The binder covered a surface of the Devosia plasmid stabilization protein made of an N-terminal strand and the helices that follow it, where aromatic and aliphatic side chains lay among charged, mostly basic ones.

Target sequence: MRLLWTDAALADLRRFYAFLAPVNRNAAKRSVAAIRAAVGKAIERPRIGERVEDVRGREVRKLYVDQFELRYEVTPDCIRVLRVWHMREER

Starting minibinder, 94 residues: MSELTKVQLLQLDFLFVKDFLLDDGGDVDEEEAEEAAEEFVSEAREAGFDKLADMIEKAYETFMRGNKGPIIKKQLDKIAKELNKLAREAEKNQ

Backbone model:
């Protein structure tokens, strides 16, 4: 099972890090580590997250990690991280 | 773990390594910067990306000399480009 990060997901992480790091760089680092660990779990168990409805023909799942909602797509050969949102963000 | 996955995890780790080494605020904890750089280098070498590891080590040396601004920024930009190149290469081999 391959792992891919979309440009949007990487941009989400950059935005989050830019927000938190001036306040607490260690908390920002720990949050990134937690997201990384959750992605590792999704690689081993692709369907650990709750399925997101109304995504035409795509298996999209969401997984909560600390203060984050991780959204990823499951295909036969990869896990593709679509978005990473902080829980207090507007969608 | 696939090579693409290793590169993408390094891209993720580079977010905070870049922030520590750039040190825009001048308030970076040197011990934490050293730890972040050493962890990145170790992972990069373990994955076989010695060029990437060497580039981070040079950026860390620049950071330790207190030389901030254009030099370290250019080094970090080159590292980001190398990571993108490695990701493209790894994707072709998937």
């Amino acid at each position: 099972m391959r792992l891919l990060w979309t440009d949007a997901a990487l941009a989400d992480l950059r935005r989050f890090y830019a927000f938190l790091a001036p306040v607490n760089r260690n908390a920002a680092k720990r949050s990134v580590a937690a997201i990384r660990a959750a992605v590792g779990k999704a690689i081993e168990r692709p369907r650990i997250g709750e399925r997101v409805e109304d995504v035409r023909g795509r298996e999209v799942r969401k997984l909560y990690v600390d203060q984050f909602e991780l959204r990823y797509e499951v295909t036969p050969d990869c896990i593709r991280v679509l978005r990473v949102w902080h829980m207090r963000e507007e969608r | 773990m696939s090579e693409l996955t290793k590169v993408q995890l390094l891209q993720l780790d580079f977010l905070f390594v870049k922030d520590f080494l750039l040190d825009d605020g001048g308030d970076v904890d040197e011990e934490e910067a050293e730890e972040a750089a050493e962890e990145f280098v170790s992972e990069a070498r373990e994955a076989g990306f010695d060029k990437l590891a060497d580039m981070i080590e040079k950026a860390y040396e620049t950071f330790m000399r207190g030389n901030k601004g254009p030099i370290i920024k250019k080094q970090l930009d080159k590292i980001a480009k190398e990571l993108n190149k490695l990701a493209r290469e790894a994707e072709k081999n998937q």

All structures and binding outcomes described here came from computation, and none was measured experimentally. Each design was made from, and compared with, the best one so far, called the parent sequence.

## Design 1

The change p.Leu12Trp enlarged a residue in binder helix 1 that lay against target Trp5 and Leu13. The design was predicted to bind more weakly. No reliable complex was modelled, perhaps because the indole was too bulky for this hydrophobic patch.

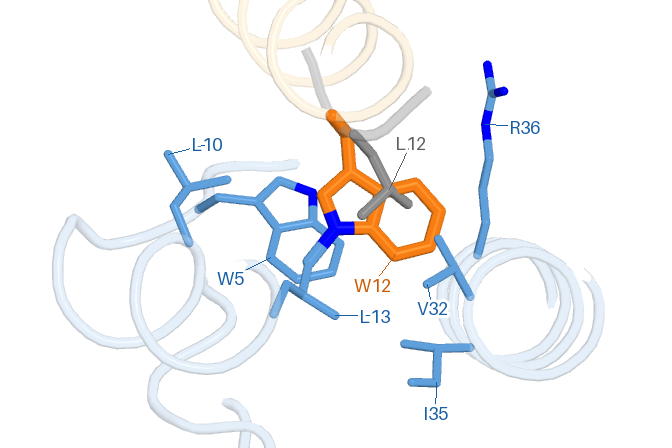
The p.Leu12Trp change, with the old side chain gray, the new one orange, and target Trp5, Leu10, Leu13 and neighbours blue. In every panel, a dashed line is a polar contact in that particular model; some don't hold up in repeat predictions, and the text doesn't count them.

## Design 2

In helix 1, p.Leu4Val shortened a side chain that rested on the target's own Leu4. Predicted affinity decreased. The binder's placement became uncertain; valine may have reached the strand less well, and it also suits helices less than leucine.

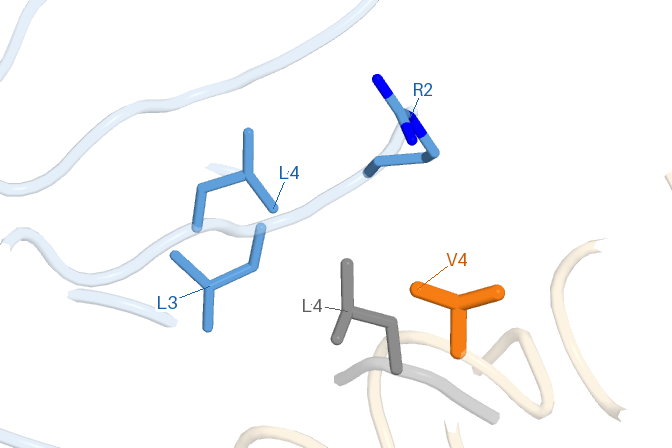
The p.Leu4Val change beside target Arg2, Leu3 and Leu4.

## Design 3

With p.Lys18Glu, the charge was reversed at a helix 1 position lacking any consistent target contact. This design outperformed in silico and became the parent sequence. Glu18 found no regular partner either, although binder Val28 now met target Arg25. A more negative binder plausibly suited this basic surface.

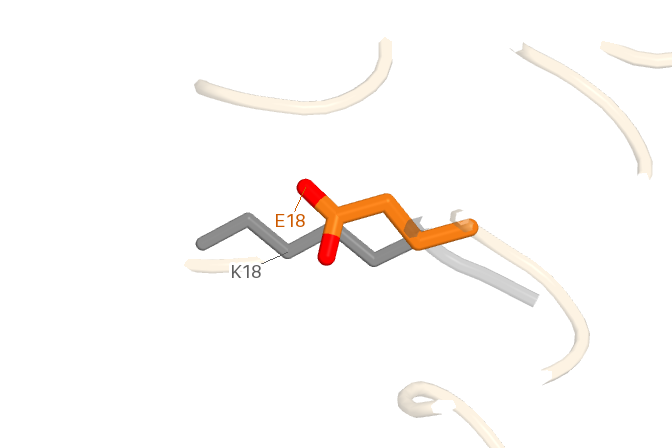
The p.Lys18Glu change, with no target residue near enough to draw.

## Design 4

The change p.Asp19Asn neutralized a helix 1 residue that lay against target Tyr17 and Arg25, hydrogen-bonding to the first and forming a salt bridge with the second. It was a poorer predicted binder. No dependable binding arrangement emerged, and since the two side chains are similar in size, the charge probably mattered.

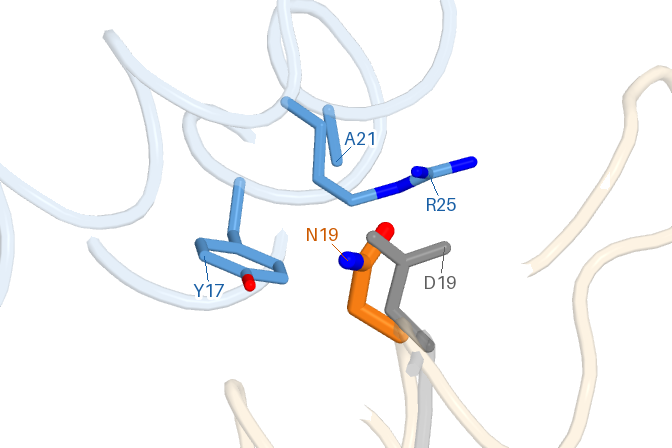
The p.Asp19Asn change near target Tyr17, Ala21 and Arg25.

## Design 5

In p.Asp19Glu/p.Glu32Leu, the acid serving target Tyr17 and Arg25 was lengthened, and a helix 2 glutamate without a regular partner became hydrophobic. The pair underperformed in silico, and its docking was uncertain. Position 19 may need aspartate's length as well as its charge, but either change could have been responsible.

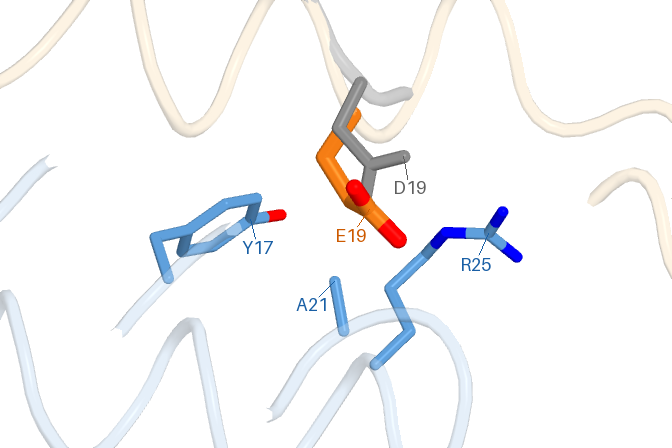
The p.Asp19Glu change, overlaid on the earlier design's pose, with target Tyr17, Ala21 and Arg25.

## Design 6

Both changes in p.Thr5Phe/p.Phe16Asp fell in helix 1. Binder Thr5 had touched target Leu3 and hydrogen-bonded to its backbone, while Phe16 had covered target Tyr17, Lys29 and Val32. Predicted affinity decreased sharply, leaving no trustworthy complex. Losing the threonine hydroxyl and putting a charge against nonpolar atoms could each have contributed.

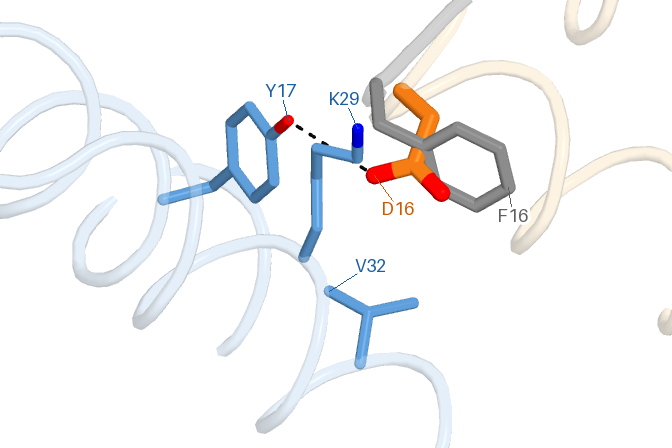
The p.Phe16Asp change among target Tyr17, Lys29 and Val32.

## Design 7

Here p.Leu12Trp was tried in the parent sequence carrying Glu18, where binder Leu12 contacted target Trp5, Leu10 and Leu13. The design was predicted to bind far worse. It could not be placed reliably, again suggesting too little room for tryptophan.

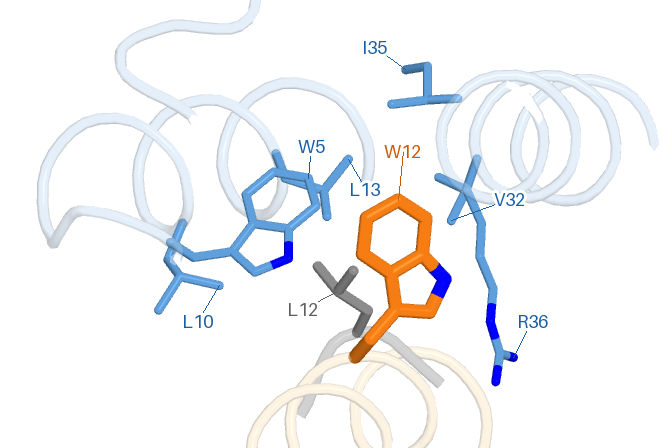
The p.Leu12Trp change amid target Trp5, Leu10, Leu13, Val32, Ile35 and Arg36.

## Design 8

The pair p.Leu9Phe/p.Asp27Glu enlarged a helix 1 leucine lying on target Arg36 and lengthened a loop acid paired with target Arg25. It was predicted to bind more weakly. Without a dependable model of the complex, crowding at position 9 and a displaced salt bridge both remained possible causes.

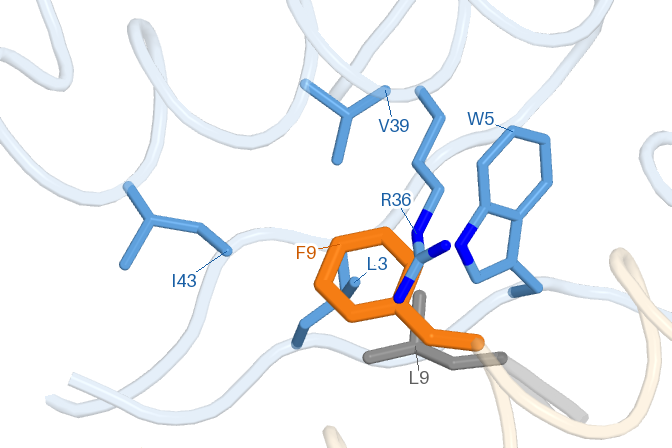
The p.Leu9Phe change near target Leu3, Trp5, Arg36 and Val39.

## Design 9

The change p.Val28Tyr put an aromatic ring at a binder loop position that leaned on target Arg25. The design underperformed in silico. Tyr28 kept that contact, and binder Gln94 gained a hydrogen bond to target Arg2, so the contacts did not explain the decline.

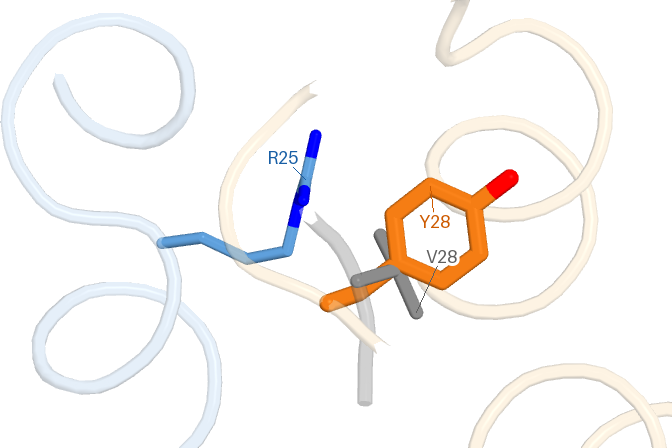
The p.Val28Tyr change beside target Arg25.

## Design 10

In the same loop, p.Asp27Asn replaced an acid that formed a salt bridge with target Arg25. Predicted affinity decreased. Asn27 only grazed the arginine, suggesting that charge had held the two together.

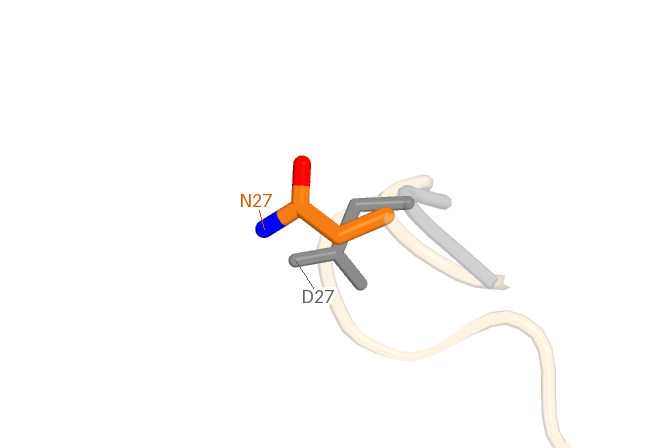
The p.Asp27Asn change, with the old binder overlaid on the new pose and no target residue near enough to draw.

## Design 11

With p.Phe20Gln, helix 1 exchanged a ring resting on target Arg25 and Lys29 for an amide. The result was a poorer predicted binder. Gln20 merely brushed Arg25; the ring had probably offered a better surface for the long stems of these basic residues.

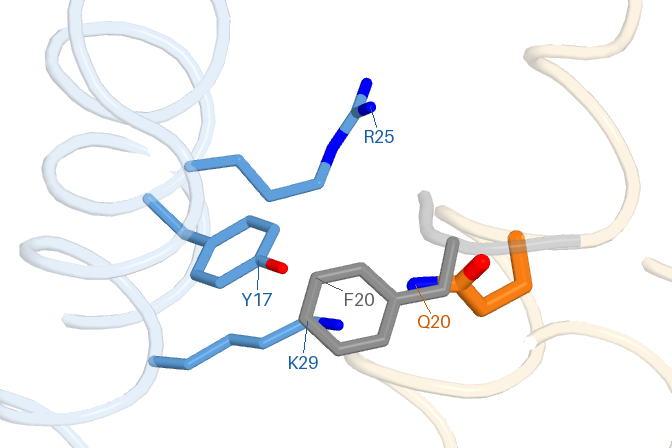
The p.Phe20Gln change with target Tyr17, Arg25 and Lys29.

## Design 12

In p.Leu12His/p.Leu15Asp, two helix 1 leucines became polar. Binder Leu12 had contacted target Trp5, Leu10 and Leu13, and Leu15 had met target Leu13 and Arg14. The design was predicted to bind much more weakly, with no well-defined placement. The hydrophobic centre was likely disrupted, though the two effects could not be separated.

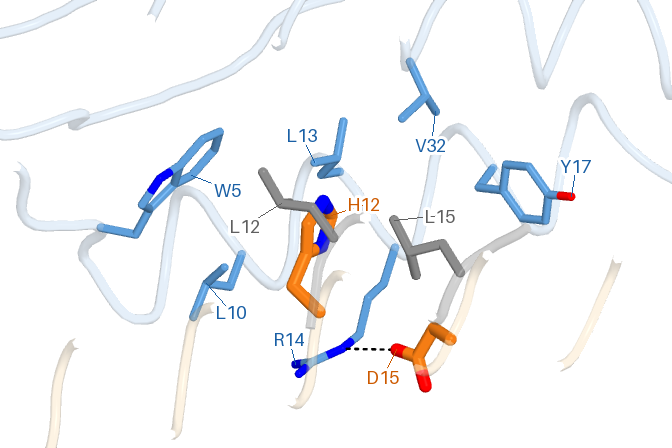
The p.Leu12His/p.Leu15Asp changes facing target Trp5, Leu10, Leu13, Arg14 and Tyr17.

## Design 13

The change p.Gln8Leu replaced a helix 1 residue that lay against target Trp5 and hydrogen-bonded to its backbone. Predicted affinity decreased greatly, and no convincing complex emerged. Leucine's side chain cannot make that bond and may have left a polar backbone group unsatisfied.

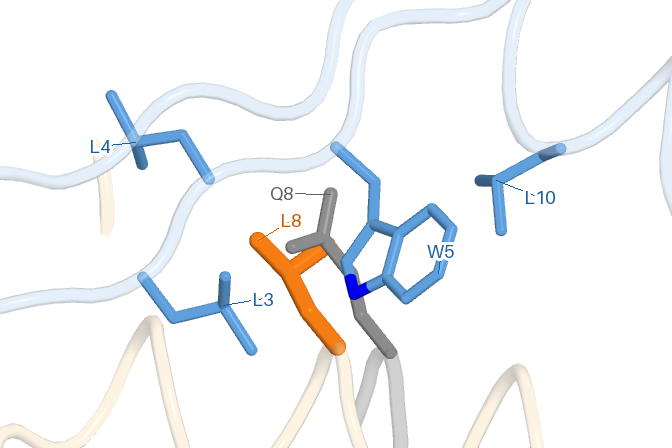
The p.Gln8Leu change near target Leu3, Leu4, Trp5 and Leu10.

## Design 14

In helix 4, p.Glu91Arg reversed the charge of an acid sitting near target Asp7. The design was predicted to bind more tightly and was carried forward. Arg91 formed a salt bridge with Asp7, apparently turning repulsion into attraction.

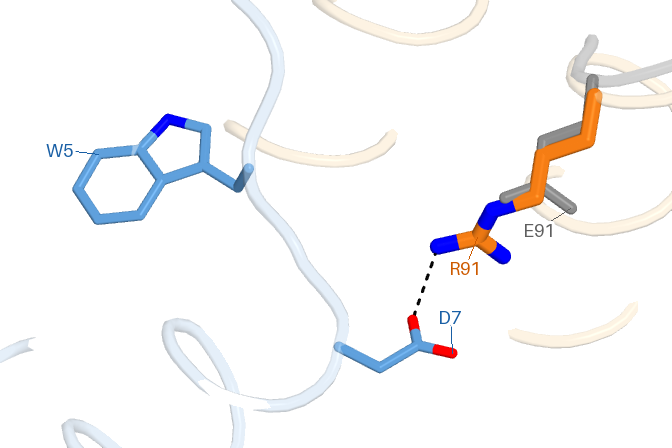
The p.Glu91Arg change beside target Trp5 and Asp7.

## Design 15

The change p.Phe20Glu put an acid in place of the helix 1 ring lying on target Arg25. It was predicted to bind worse. Glu20 formed salt bridges with target Arg25 and Lys29, and binder Phe16 gained contact with target Val32, but binder Leu15 and Val28 parted from target Leu13 and Arg25, respectively. As with glutamine, a polar side chain seemed unable to replace the ring's packing.

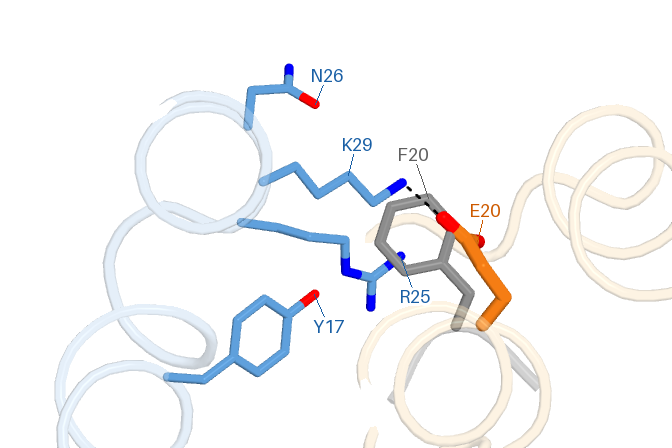
The p.Phe20Glu change among target Tyr17, Arg25, Asn26 and Lys29.

## Design 16

With p.Gly25Ile, a binder loop position that had no lasting target contact acquired a branched side chain. The design underperformed in silico. Ile25 only skimmed target Arg25, and the loop may have needed glycine's backbone freedom.

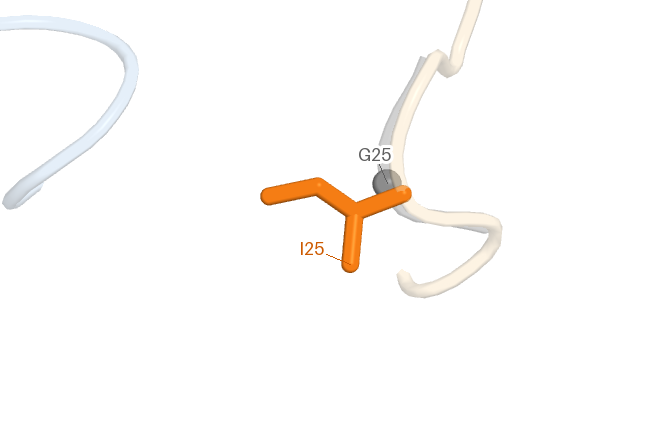
The p.Gly25Ile change, with no target residue within drawing distance.

## Design 17

The pair p.Met1Asn/p.Ala80Gln altered the binder's N-terminus and helix 4, at positions without regular target contacts. Predicted affinity increased, and both changes entered the parent sequence. Gln80 hydrogen-bonded to target Arg14. Binder Gln8, Phe16 and Phe20 gained contacts with target Leu10, Val32 and Lys29, respectively, while Leu12 and Leu15 left target Leu13, and Leu15 also left target Tyr17. The new bond was a plausible contributor, but neither change was tested alone.

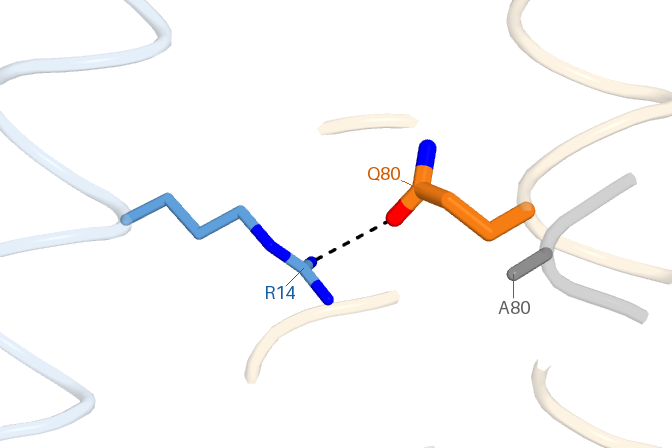
The p.Ala80Gln change beside target Arg14.

## Design 18

In helix 2, p.Ala36Glu added an acid where alanine had no consistent target partner. This was a poorer predicted binder. Glu36 paired with target Lys29, while target Arg25 switched its salt bridge from binder Asp27 to Asp23. That rearrangement may have cost more than the new pairing supplied.

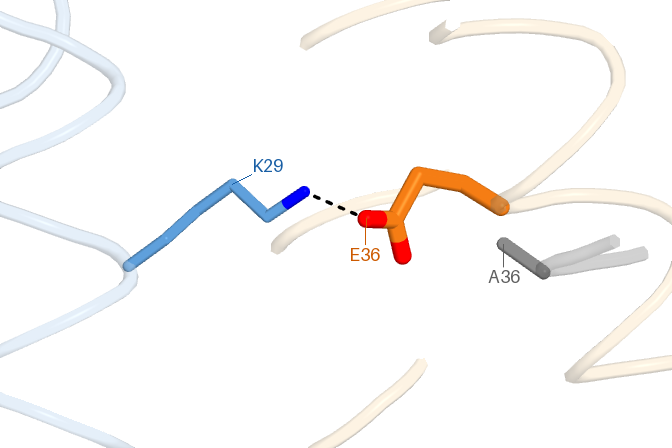
The p.Ala36Glu change beside target Lys29.

## Design 19

The change p.Leu9Asn put a small polar residue at a helix 1 position that by now only grazed target Arg36. The design was predicted to bind better and was kept. Asn9 touched Arg36 just as lightly, so the contacts offered no explanation.

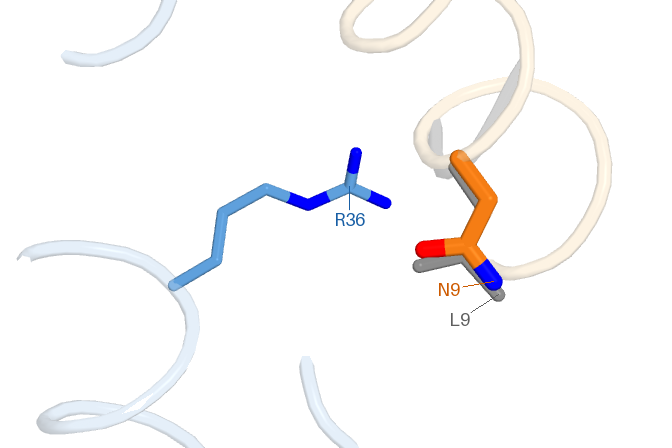
The p.Leu9Asn change beside target Arg36.

## The resulting interface

Design 19 was the best overall, carrying p.Met1Asn/p.Leu9Asn/p.Lys18Glu/p.Ala80Gln/p.Glu91Arg. It was predicted to bind far better than the start, with a confidently modelled interface.

Final sequence: NSELTKVQNLQLDFLFVEDFLLDDGGDVDEEEAEEAAEEFVSEAREAGFDKLADMIEKAYETFMRGNKGPIIKKQLDKIQKELNKLAREARKNQ

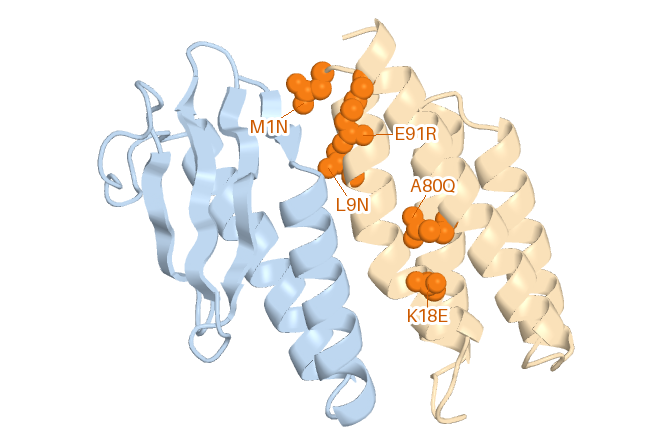
The final complex, with the target pale blue, the binder pale orange and side chains differing from the start as orange spheres.

The predictions favored keeping the main contacts of binder helix 1. Along the target strand, that meant leucine at position 4, with Thr5 and Gln8 hydrogen-bonding to the backbone of target Leu3 and Trp5. In the centre, it meant leucines at 12 and 15 over target Trp5, Leu10 and Leu13, followed by phenylalanines at 16 and 20 over target Tyr17, Val32, Arg25 and Lys29. Binder Thr5, Leu15 and Phe16 were changed only in pairs, so their individual importance was less certain.

Around this core, the predictions favored complementary polar groups: aspartates at binder positions 19 and 27 for target Arg25, arginine at 91 for target Asp7, and glutamate at 18, which paired with target Arg14 in the final model. Binder Gln80 also bonded to Arg14, and binder Asp13 and Glu32 paired with target Arg36 and Lys29, though none of these three was tested alone.

The predictions argued against extra bulk at binder positions 12 and 28, a nonpolar residue at 8, neutral amides at 19 or 27, and isoleucine in place of Gly25. They also disfavored new salt bridges that came at the expense of aromatic packing or an existing charge pair.